# Mutating an antibody Fv against a divalent cation tolerance protein

The target is the divalent cation tolerance protein of *Caminibacter mediatlanticus*.

Target sequence: MLVMTTASNFEEAKKIAKYLVENHYAACVNIFPITSIYFWENKLQEDNECMLFIKSAREFEEIKNIIKKIHSYELPEIIKINIEGEEEYIEWIKRFSK

Starting Fv, numbered sequentially along each chain: VH: QVQLQQPGAELVKPGASVKLSCKASGYTFDDVWINWVKQRPGQGLEWIGNILFELGFTNYNERFKSKATLTVDTSSSTAYMQLSSLTSDDSAVYYCARSRKDDLDMVYWGQGTLVTVSA VL: EIVMTQAAPSVPVTPGESVSISCRSSKSLSHRHNKNRLYWFLQRPGQSPQLLIYRVSNRASGVPDRFSGSGSGTAFTLRISRVEAEDVGVYYCLQNVGAPYTFGAGTKLELK

Computed backbone of the complex, before any changes:
């Protein structure tokens, strides 16, 4: 599966990503800059932040719980996407996120 | 009842290191962060960093990243801060304080450890 | 880094008066992920800091109702009605919406 979360800056995104990979919660984490546009308290907002694409074969609840523990956000964005991919790559994800 | 116990004072020489302890007693929950705060004599409060007690995950204020190292020993319910390459600027009271994301932020403070760096 | 500014380094007060202590942030603390994480602490002489107000306006347990917090965005206020001698000390605001967590420089409340 692919789990998406955001972080306020690249330094925090890297810390989260390293923790997840080093402790085998994820096989790989991609980090890239994003701009988020949304309404908040009746005002249009524009934030620069980082997206994390977390590739894991762990259960979503497990990934969600660890992100909630280590994330500096009280209410982090955590979204699950089911994925299909090249078989050998999916197998690599399974091996390195168990 | 949660209590954070810190030693009262440490006298150390310039260039040395010191390891400060913060022992939690009474009650230690999952998802507890231990924060470290510096206060020089007659001055304000500076956040050094925090550590997630259960997992050892750390956050540092960039200004202290090369000075302080945060660790935990879950078996003794103790958080530690090591200060390296001590100078007179490091002479201060160092507090530990417990926080949680769910509203129990920094309610419990240790009494502070006075670190004096003197030749 | 979010800078917290307490413009007044000290505020003299007569017992029984009401006072307000201001705190301003360099960025809005209205954040969809860390909503309203603005805190007030009192440090009495010779003591550890004590939490007074959490999340802008909520009194911590055991804090008298003459303490109140308000504000939003970048501007926050601690109000103390009917100041008492035990209220003497230094008041700090803290934000933990974004790391590093930062304190204001403090406002000393003094009896005159």
């Amino acid at each position: 599966m692919l789990v998406m979360t955001t972080a306020s800056n690249f330094e925090e995104a890297k810390k989260i990503a390293k923790y997840l990979v080093e402790n085998h919660y994820a096989a790989c984490v991609n980090i890239f800059p994003i701009t988020s546009i949304y309404f908040w308290e009746n005002k249009l907002q524009e934030d620069n932040e980082c997206m994390l694409f977390i590739k894991s074969a762990r259960e979503f609840e497990e990934i969600k719980n660890i992100i909630k523990k280590i994330h500096s956000y009280e209410l982090p964005e955590i979204i699950k996407i089911n994925i299909e991919g090249e078989e050998e790559y999916i197998e690599w994800i399974k091996r390195f996120s168990k | 009842q949660v209590q954070l116990q810190q030693p009262g004072a440490e006298l150390v020489k310039p260039g040395a290191s010191v390891k400060l302890s913060c022992k939690a007693s009474g009650y230690t929950f999952d998802d507890v962060w231990i924060n470290w705060v510096k206060q020089r004599p007659g001055q304000g409060l500076e956040w050094i960093g925090n550590i997630l007690f259960e997992l050892g995950f750390t956050n540092y204020n960039e200004r202290f990243k090369s000075k302080a190292t945060l660790t935990v020993d879950t078996s003794s319910s103790t958080a530690y801060m090591q200060l390296s390459s001590l100078t007179s600027d490091d002479s201060a009271v160092y507090y530990c304080a417990r926080s949680r994301k769910d509203d129990l932020d920094m309610v419990y403070w240790g009494q502070g450890t006075l670190v004096t760096v003197s030749a | 880094e979010i800078v917290m500014t307490q413009a007044a380094p000290s505020v003299p007060v007569t017992p029984g008066e009401s006072v307000s202590i201001s705190c301003r942030s360099s960025k809005s603390l209205s954040h969809r992920h860390n909503k309203n994480r603005l805190y007030w602490f009192l440090q009495r002489p010779g003591q550890s800091p004590q939490l007074l107000i959490y999340r802008v306006s909520n009194r911590a347990s055991g804090v008298p109702d003459r303490f109140s917090g308000s504000g939003s965005g970048t501007a926050f206020t601690l109000r103390i009605s009917r100041v008492e001698a035990e209220d003497v000390g230094v008041y700090y605001c803290l934000q933990n919406v974004g790391a590093p967590y930062t304190f204001g420089a403090g406002t000393k409340l003094e009896l005159k």

All structures and binding changes here are computed by a structure prediction model, not measured.

## Trial 1: heavy-chain L52->Q, light-chain N34->K/Y101->L

These mutations are predicted to be tolerated, and the starting design remains the baseline. In CDR-H2, glutamine only grazes target K69, which leucine packed against. In CDR-L1, lysine rests on target S72 and Y73 but lacks asparagine's hydrogen bonds to the target backbone. Light-chain position 101 has no lasting contact either way. New packing by heavy-chain W33 and L55 on target I70 and I66 may offset the losses.

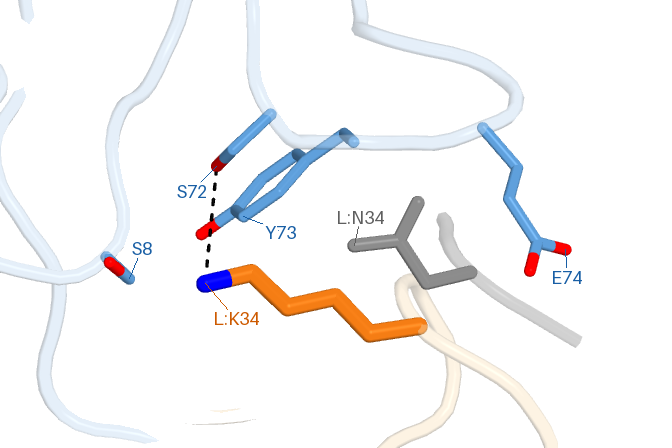
Light-chain N34->K near target S72, Y73 and E74, with the old side chain gray, the new one orange and target residues blue. Dashes in these pictures mark polar contacts in a single prediction; the description keeps to bonds found in a majority of the models.

## Trial 2: heavy-chain D31->Y/K101->R, light-chain R37->Y

This set is predicted to be severely damaging. The variant cannot be placed reliably, so only the old contacts offer clues. In the baseline, heavy-chain K101 in CDR-H3 hydrogen-bonds to the backbone of target K68, H71 and Y73. Arginine keeps the charge, but its broad tip may fit that site poorly. The tyrosines replace heavy-chain D31, which lies against target K69, and light-chain R37, which pairs with target E74.

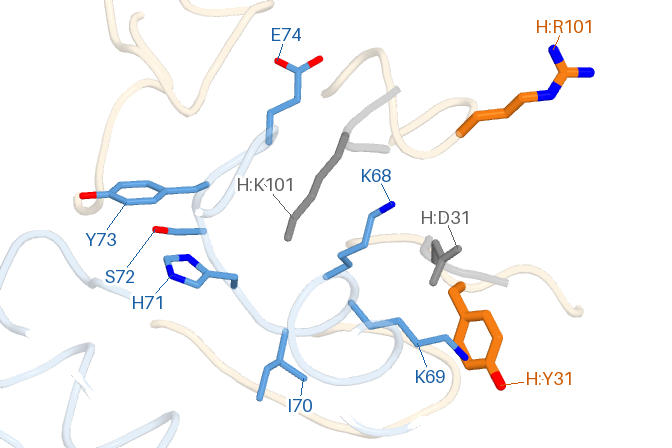
Heavy-chain D31->Y/K101->R, overlaid on the baseline pose beside target K68 through E74.

## Trial 3: heavy-chain F57->L/N59->S, light-chain R55->Y

The combination is predicted to be damaging. Heavy-chain F57 in CDR-H2 spans the target's helical residues K15, Y19 and I70. Leucine loses Y19, suggesting that a ring covers this patch better. Serine preserves the hydrogen bond from heavy-chain position 59 to target K15, while the CDR-L2 tyrosine gives up a salt bridge to target E74.

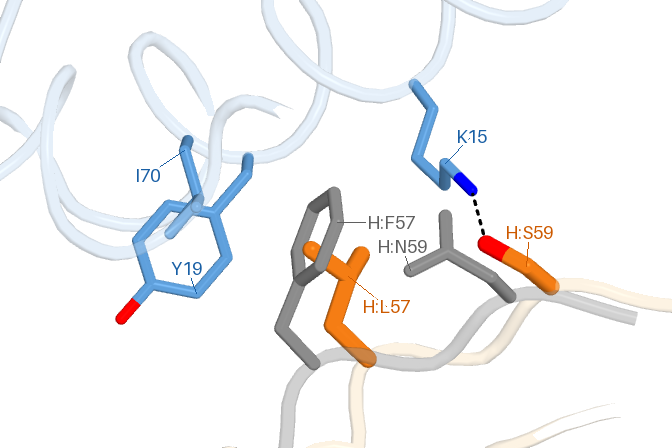
Heavy-chain F57->L/N59->S with target K15, Y19 and I70.

## Trial 4: heavy-chain W33->F/K101->E, light-chain R32->Y

Together these are predicted to be strongly damaging, and no dependable binding arrangement emerges. Glutamate cannot donate the hydrogen bonds that heavy-chain K101 makes to the target backbone. Likewise, tyrosine cannot reproduce the salt bridges from light-chain R32, in CDR-L1, to the target's strand residues D47 and E49. Either loss could matter, whereas heavy-chain W33 has only marginal contact to lose.

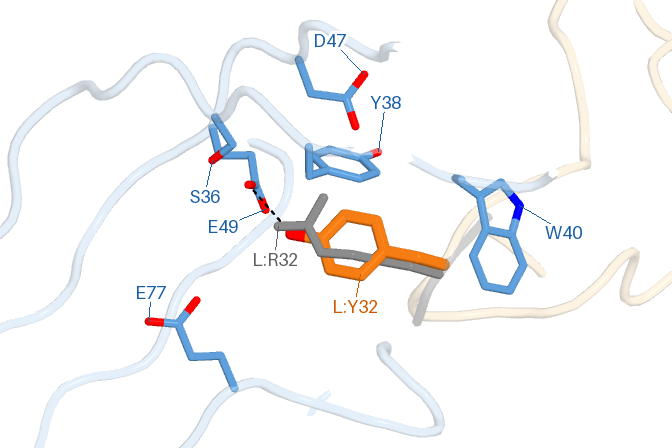
Light-chain R32->Y among target Y38, W40, D47 and E49.

## Trial 5: heavy-chain D31->E/E54->F, light-chain R55->D

Here the mutations are predicted to be damaging. All three positions let go of the target. Heavy-chain D31 packed against target K69, heavy-chain E54 formed a salt bridge with that lysine, and light-chain R55 formed one with target E74. Heavy-chain K101 also loses its bonds to target H71 and Y73. The charge pairs plausibly help hold the surrounding loops in place.

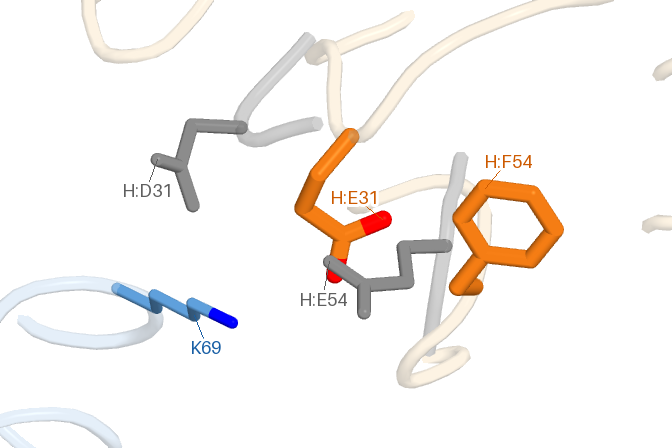
Heavy-chain D31->E/E54->F around target K69.

## Trial 6: heavy-chain L52->Q, light-chain H33->V/K35->I

These changes are predicted to be tolerated, though they are not carried forward. Like histidine, the CDR-L1 valine lies against target Y73 and pairs its backbone with that of target E74 and L75, which may explain the tolerance. Isoleucine takes over lysine's packing on target W40. The heavy-chain glutamine again loosens contact with target K69, while heavy-chain W33 and L55 gain packing nearby.

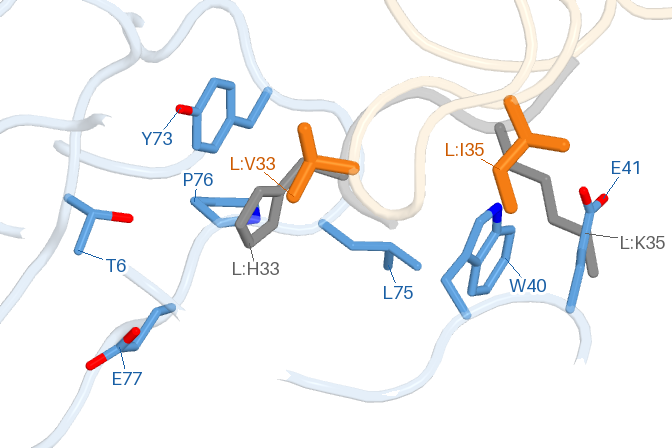
Light-chain H33->V/K35->I beside target W40, Y73 and L75.

## Trial 7: heavy-chain E54->D, light-chain R32->P/N34->Q

This trio is predicted to be damaging. The conservative mutations keep their contacts: aspartate still pairs with target K69, and glutamine still bonds to the backbone of target S72 and E74. Proline retains packing on target Y38 and W40 but forfeits arginine's hydrogen bond to Y38 and salt bridges to D47 and E49. Packing alone seems insufficient on this aromatic and acidic patch.

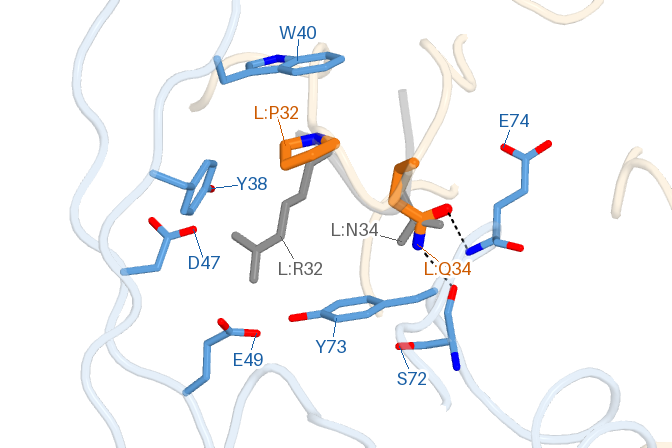
Light-chain R32->P/N34->Q with target Y38, W40, D47, E49 and S72 through E74.

## Trial 8: heavy-chain F57->Y/D102->G, light-chain H31->M

The set is predicted to be advantageous, and all three mutations enter the baseline. Tyrosine preserves the ring's packing on target K15, Y19 and I70. In CDR-H3, an aspartate with no stable contact becomes a glycine that brushes target E74, possibly easing repulsion or freeing the loop. Methionine trades histidine's packing on target Y73 for slight contact with W40, and light-chain S30 gains a backbone hydrogen bond to that tryptophan. No single mutation can be credited.

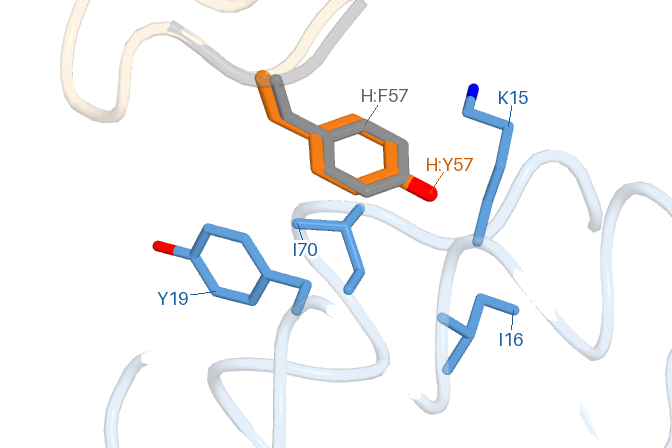
Heavy-chain F57->Y with target K15, I16, Y19 and I70.

## Trial 9: heavy-chain Y57->L, light-chain R32->V/H33->W

Against the new baseline, these mutations are predicted to be severely damaging. The modelled placement is too uncertain to interpret. Leucine removes the ring covering target K15, Y19 and I70, and valine removes the charge facing target D47 and E49. Tryptophan may also be too bulky where CDR-L1 meets the backbone of target E74 and L75.

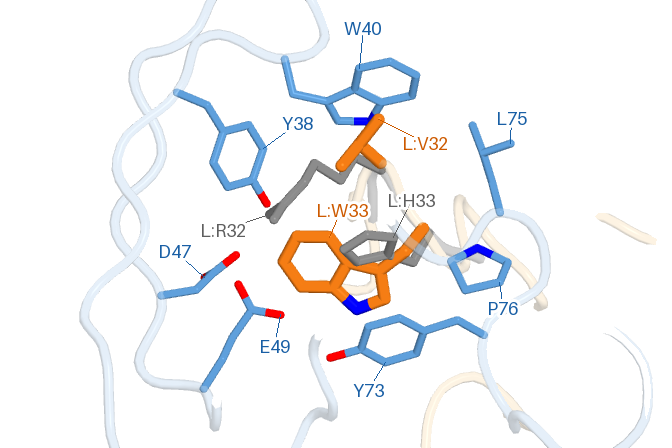
Light-chain R32->V/H33->W near target Y38, D47, E49, Y73 and L75.

## Trial 10: heavy-chain L55->S/K101->A, light-chain R32->P

A strongly damaging effect is predicted. Alanine abandons lysine's bonds to the backbone of target K68, H71 and Y73, and proline again keeps only the packing on target Y38 and W40. The CDR-H2 serine settles against target Y19, which leucine only skimmed, and heavy-chain D31 gains a salt bridge to target K69. These gains apparently cannot replace a polar anchor on each chain.

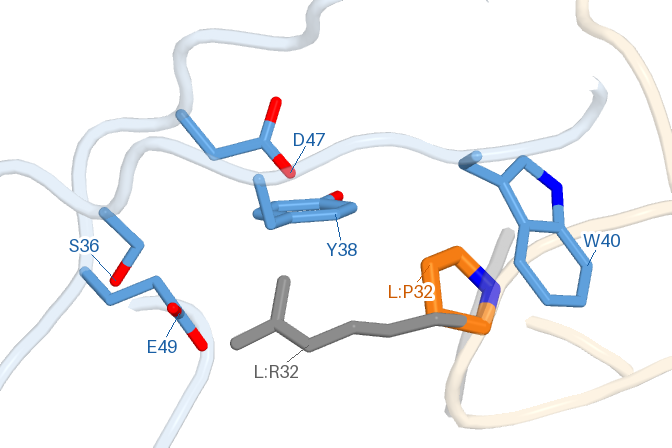
Light-chain R32->P facing target Y38, W40, D47 and E49.

## Trial 11: heavy-chain Y57->K, light-chain R32->W/K35->L

These mutations are predicted to be highly damaging, leaving no trustworthy model of the complex. Lysine replaces a packed ring and would bring positive charge close to target K15. Tryptophan might cover target Y38 and W40, but it cannot pair with the neighboring acids as arginine does. Leucine's role is unclear, since isoleucine at that position kept contact with target W40 in a tolerated variant.

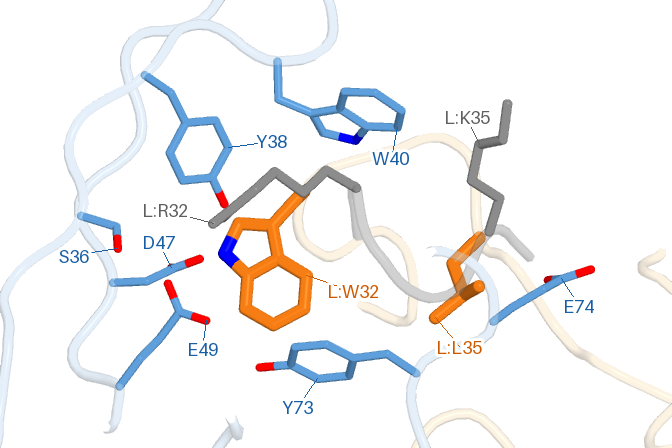
Light-chain R32->W/K35->L, overlaid on the baseline pose with target Y38, W40, D47 and E49.

## Trial 12: heavy-chain L52->V/Y57->S, light-chain M31->E

This combination is predicted to be severely damaging, and its contacts cannot be assigned with confidence. Both CDR-H2 side chains shrink, probably thinning the packing on target K69 and across target K15, Y19 and I70. Glutamate replaces a methionine that only brushes target W40, but it adds negative charge to a loop facing acidic target residues.

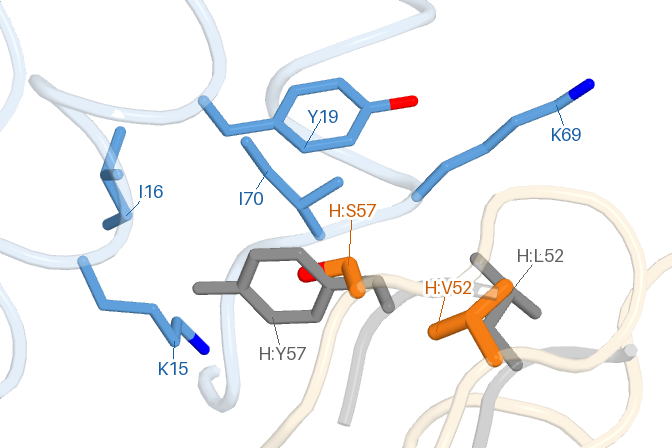
Heavy-chain L52->V/Y57->S beside target K15, Y19, K69 and I70.

## Trial 13: heavy-chain W33->Q, light-chain S30->Y/N34->Y

The mutations are predicted to be damaging. Glutamine loses tryptophan's faint contact with target K69 and I70. Light-chain Y30 lies against target W40 and E41, bonding only to E41, whereas serine bonded to both. Light-chain Y34 bonds to target S72 but drops asparagine's bonds to the target backbone. Light-chain R32 also loses target D47, so the added rings may displace CDR-L1.

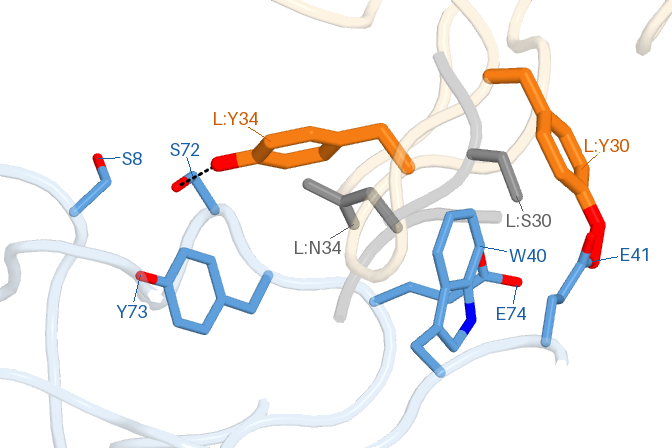
Light-chain S30->Y/N34->Y with target W40, E41, S72 and Y73.

## Trial 14: heavy-chain W33->Y, light-chain R37->Q/A99->R

These three are predicted to be advantageous and join the baseline. In CDR-H1, tyrosine turns tryptophan's glancing contact into a hydrogen bond to the backbone of target K69. In CDR-L3, arginine reaches target S72, where alanine made no lasting contact. Glutamine surrenders a salt bridge to target E74, but light-chain N34 and K35 now pack against that glutamate, and the like-charged heavy-chain D103 no longer sits close to it. Heavy-chain D31 also gains a salt bridge to target K69. The benefit may be shared among these changes.

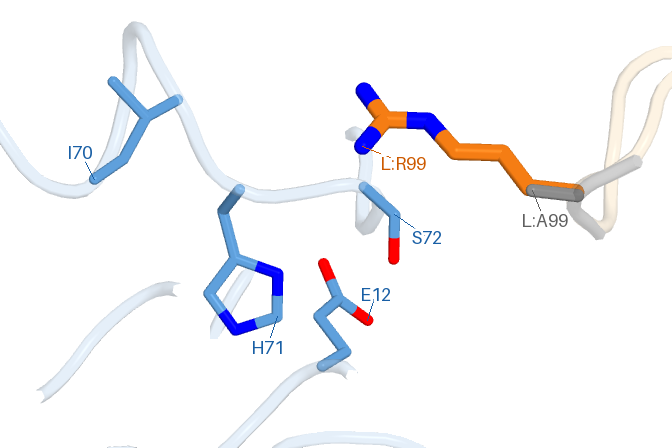
Light-chain A99->R near target E12, I70, H71 and S72.

## Trial 15: heavy-chain D30->T/E54->D, light-chain R99->T

Relative to the updated baseline, this set is predicted to be damaging. Heavy-chain position 30 stays off the target, and aspartate keeps the salt bridge to target K69. The short light-chain threonine loses arginine's contact with target S72. That is a plausible cause, although heavy-chain K101 also loses its bond to target K68.

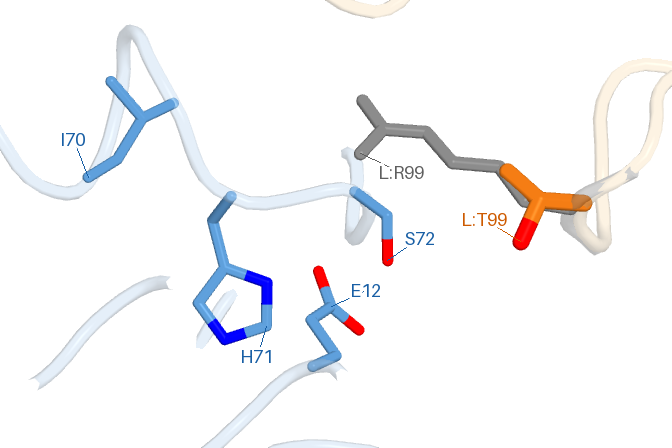
Light-chain R99->T near target E12, I70, H71 and S72.

## Trial 16: heavy-chain D105->S, light-chain M31->N/R32->P

The predicted effect is damaging. Heavy-chain position 105 makes no stable contact before or after, and light-chain position 31 remains peripheral. Proline still rests on target Y38 and W40 but removes arginine's hydrogen bond and its salt bridges, which in this baseline reach target E77 as well as D47 and E49. Lost charge pairing is the likeliest explanation.

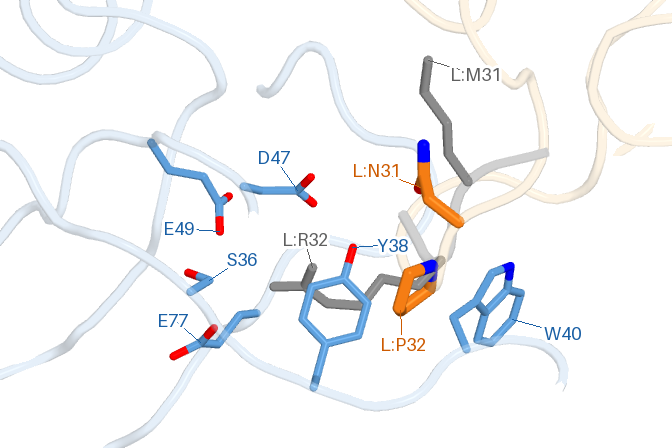
Light-chain M31->N/R32->P with target Y38, W40, D47, E49 and E77.

## Trial 17: heavy-chain Y57->E, light-chain H33->W/R99->Y

Together these are predicted to be highly damaging, with no reliable placement on the target. Glutamate could in principle pair with target K15, but it lacks the ring that also covers target Y19 and I70. Tryptophan may again crowd the backbone pairing with target E74 and L75, while tyrosine replaces the arginine lying against target S72.

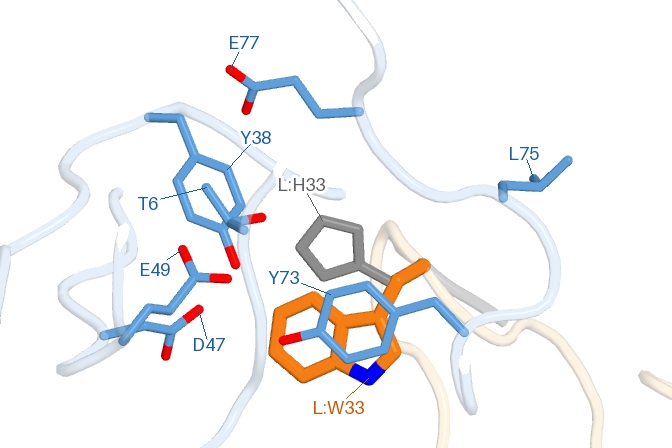
Light-chain H33->W among target Y38, Y73, L75 and E77.

## Trial 18: heavy-chain L55->F/T58->R, light-chain R99->K

These mutations are predicted to be damaging. In CDR-H2, phenylalanine packs more fully than leucine on target I66 and K69 and adds a backbone hydrogen bond to target Y19, while arginine keeps threonine's backbone bond to target K15. However, the CDR-L3 lysine scarcely reaches target S72, and light-chain K35 leaves target E74. These mixed changes do not clearly explain the result.

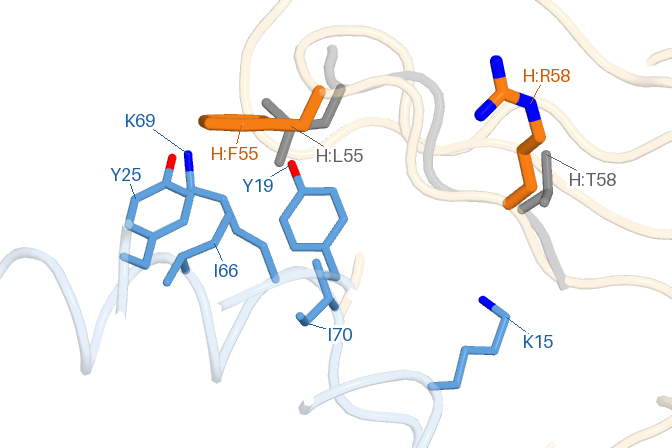
Heavy-chain L55->F/T58->R with target K15, Y19, I66 and K69.

## The final design

The best design comes from trial 14 and carries heavy-chain W33->Y/F57->Y/D102->G and light-chain H31->M/R37->Q/A99->R. Together these mutations are predicted to be strongly advantageous over the start, with moderate confidence in the modelled interface.

Final sequence: VH: QVQLQQPGAELVKPGASVKLSCKASGYTFDDVYINWVKQRPGQGLEWIGNILFELGYTNYNERFKSKATLTVDTSSSTAYMQLSSLTSDDSAVYYCARSRKGDLDMVYWGQGTLVTVSA VL: EIVMTQAAPSVPVTPGESVSISCRSSKSLSMRHNKNQLYWFLQRPGQSPQLLIYRVSNRASGVPDRFSGSGSGTAFTLRISRVEAEDVGVYYCLQNVGRPYTFGAGTKLELK

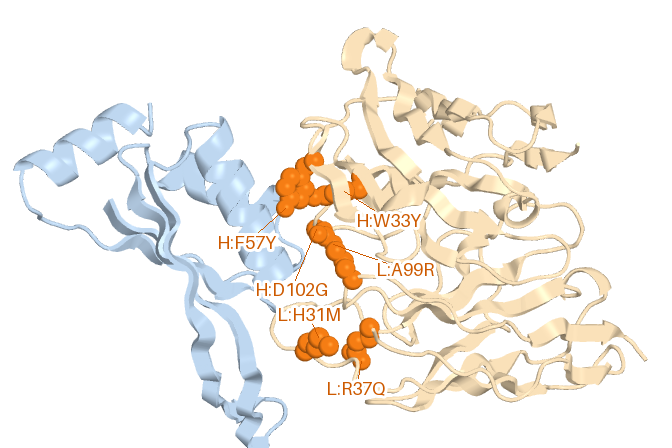
The final complex, with the target pale blue, the binder pale orange and side chains that differ from the start as orange spheres.

## What this target wants from a binder

Because mutations always come in groups, preferences at single positions are inferences. The predictions favor three anchors. Light-chain R32 combines packing on target Y38 and W40 with salt bridges to target D47, E49 and E77. Heavy-chain K101 offers a compact, charged donor to the backbone of target K68, H71 and Y73. An aromatic ring at heavy-chain position 57 covers target K15, Y19 and I70.

Around these, the predictions favor acidic heavy-chain D31 and E54 beside target K69, with heavy-chain Y33 bonding to its backbone and heavy-chain L52 packing against it. Heavy-chain T58 and N59 bond to target K15, and heavy-chain K65 pairs with target E11. On the light chain, the favored residues are a small polar S30 for target W40 and E41, a long R99 for target S72, and histidine or valine at position 33, whose backbone pairs with target E74 and L75.

The predictions argue against replacing any anchor, even lysine with arginine, and against loading CDR-L1 with bulky rings. Extra packing does not appear to repay the loss of well-placed charges and backbone hydrogen bonds.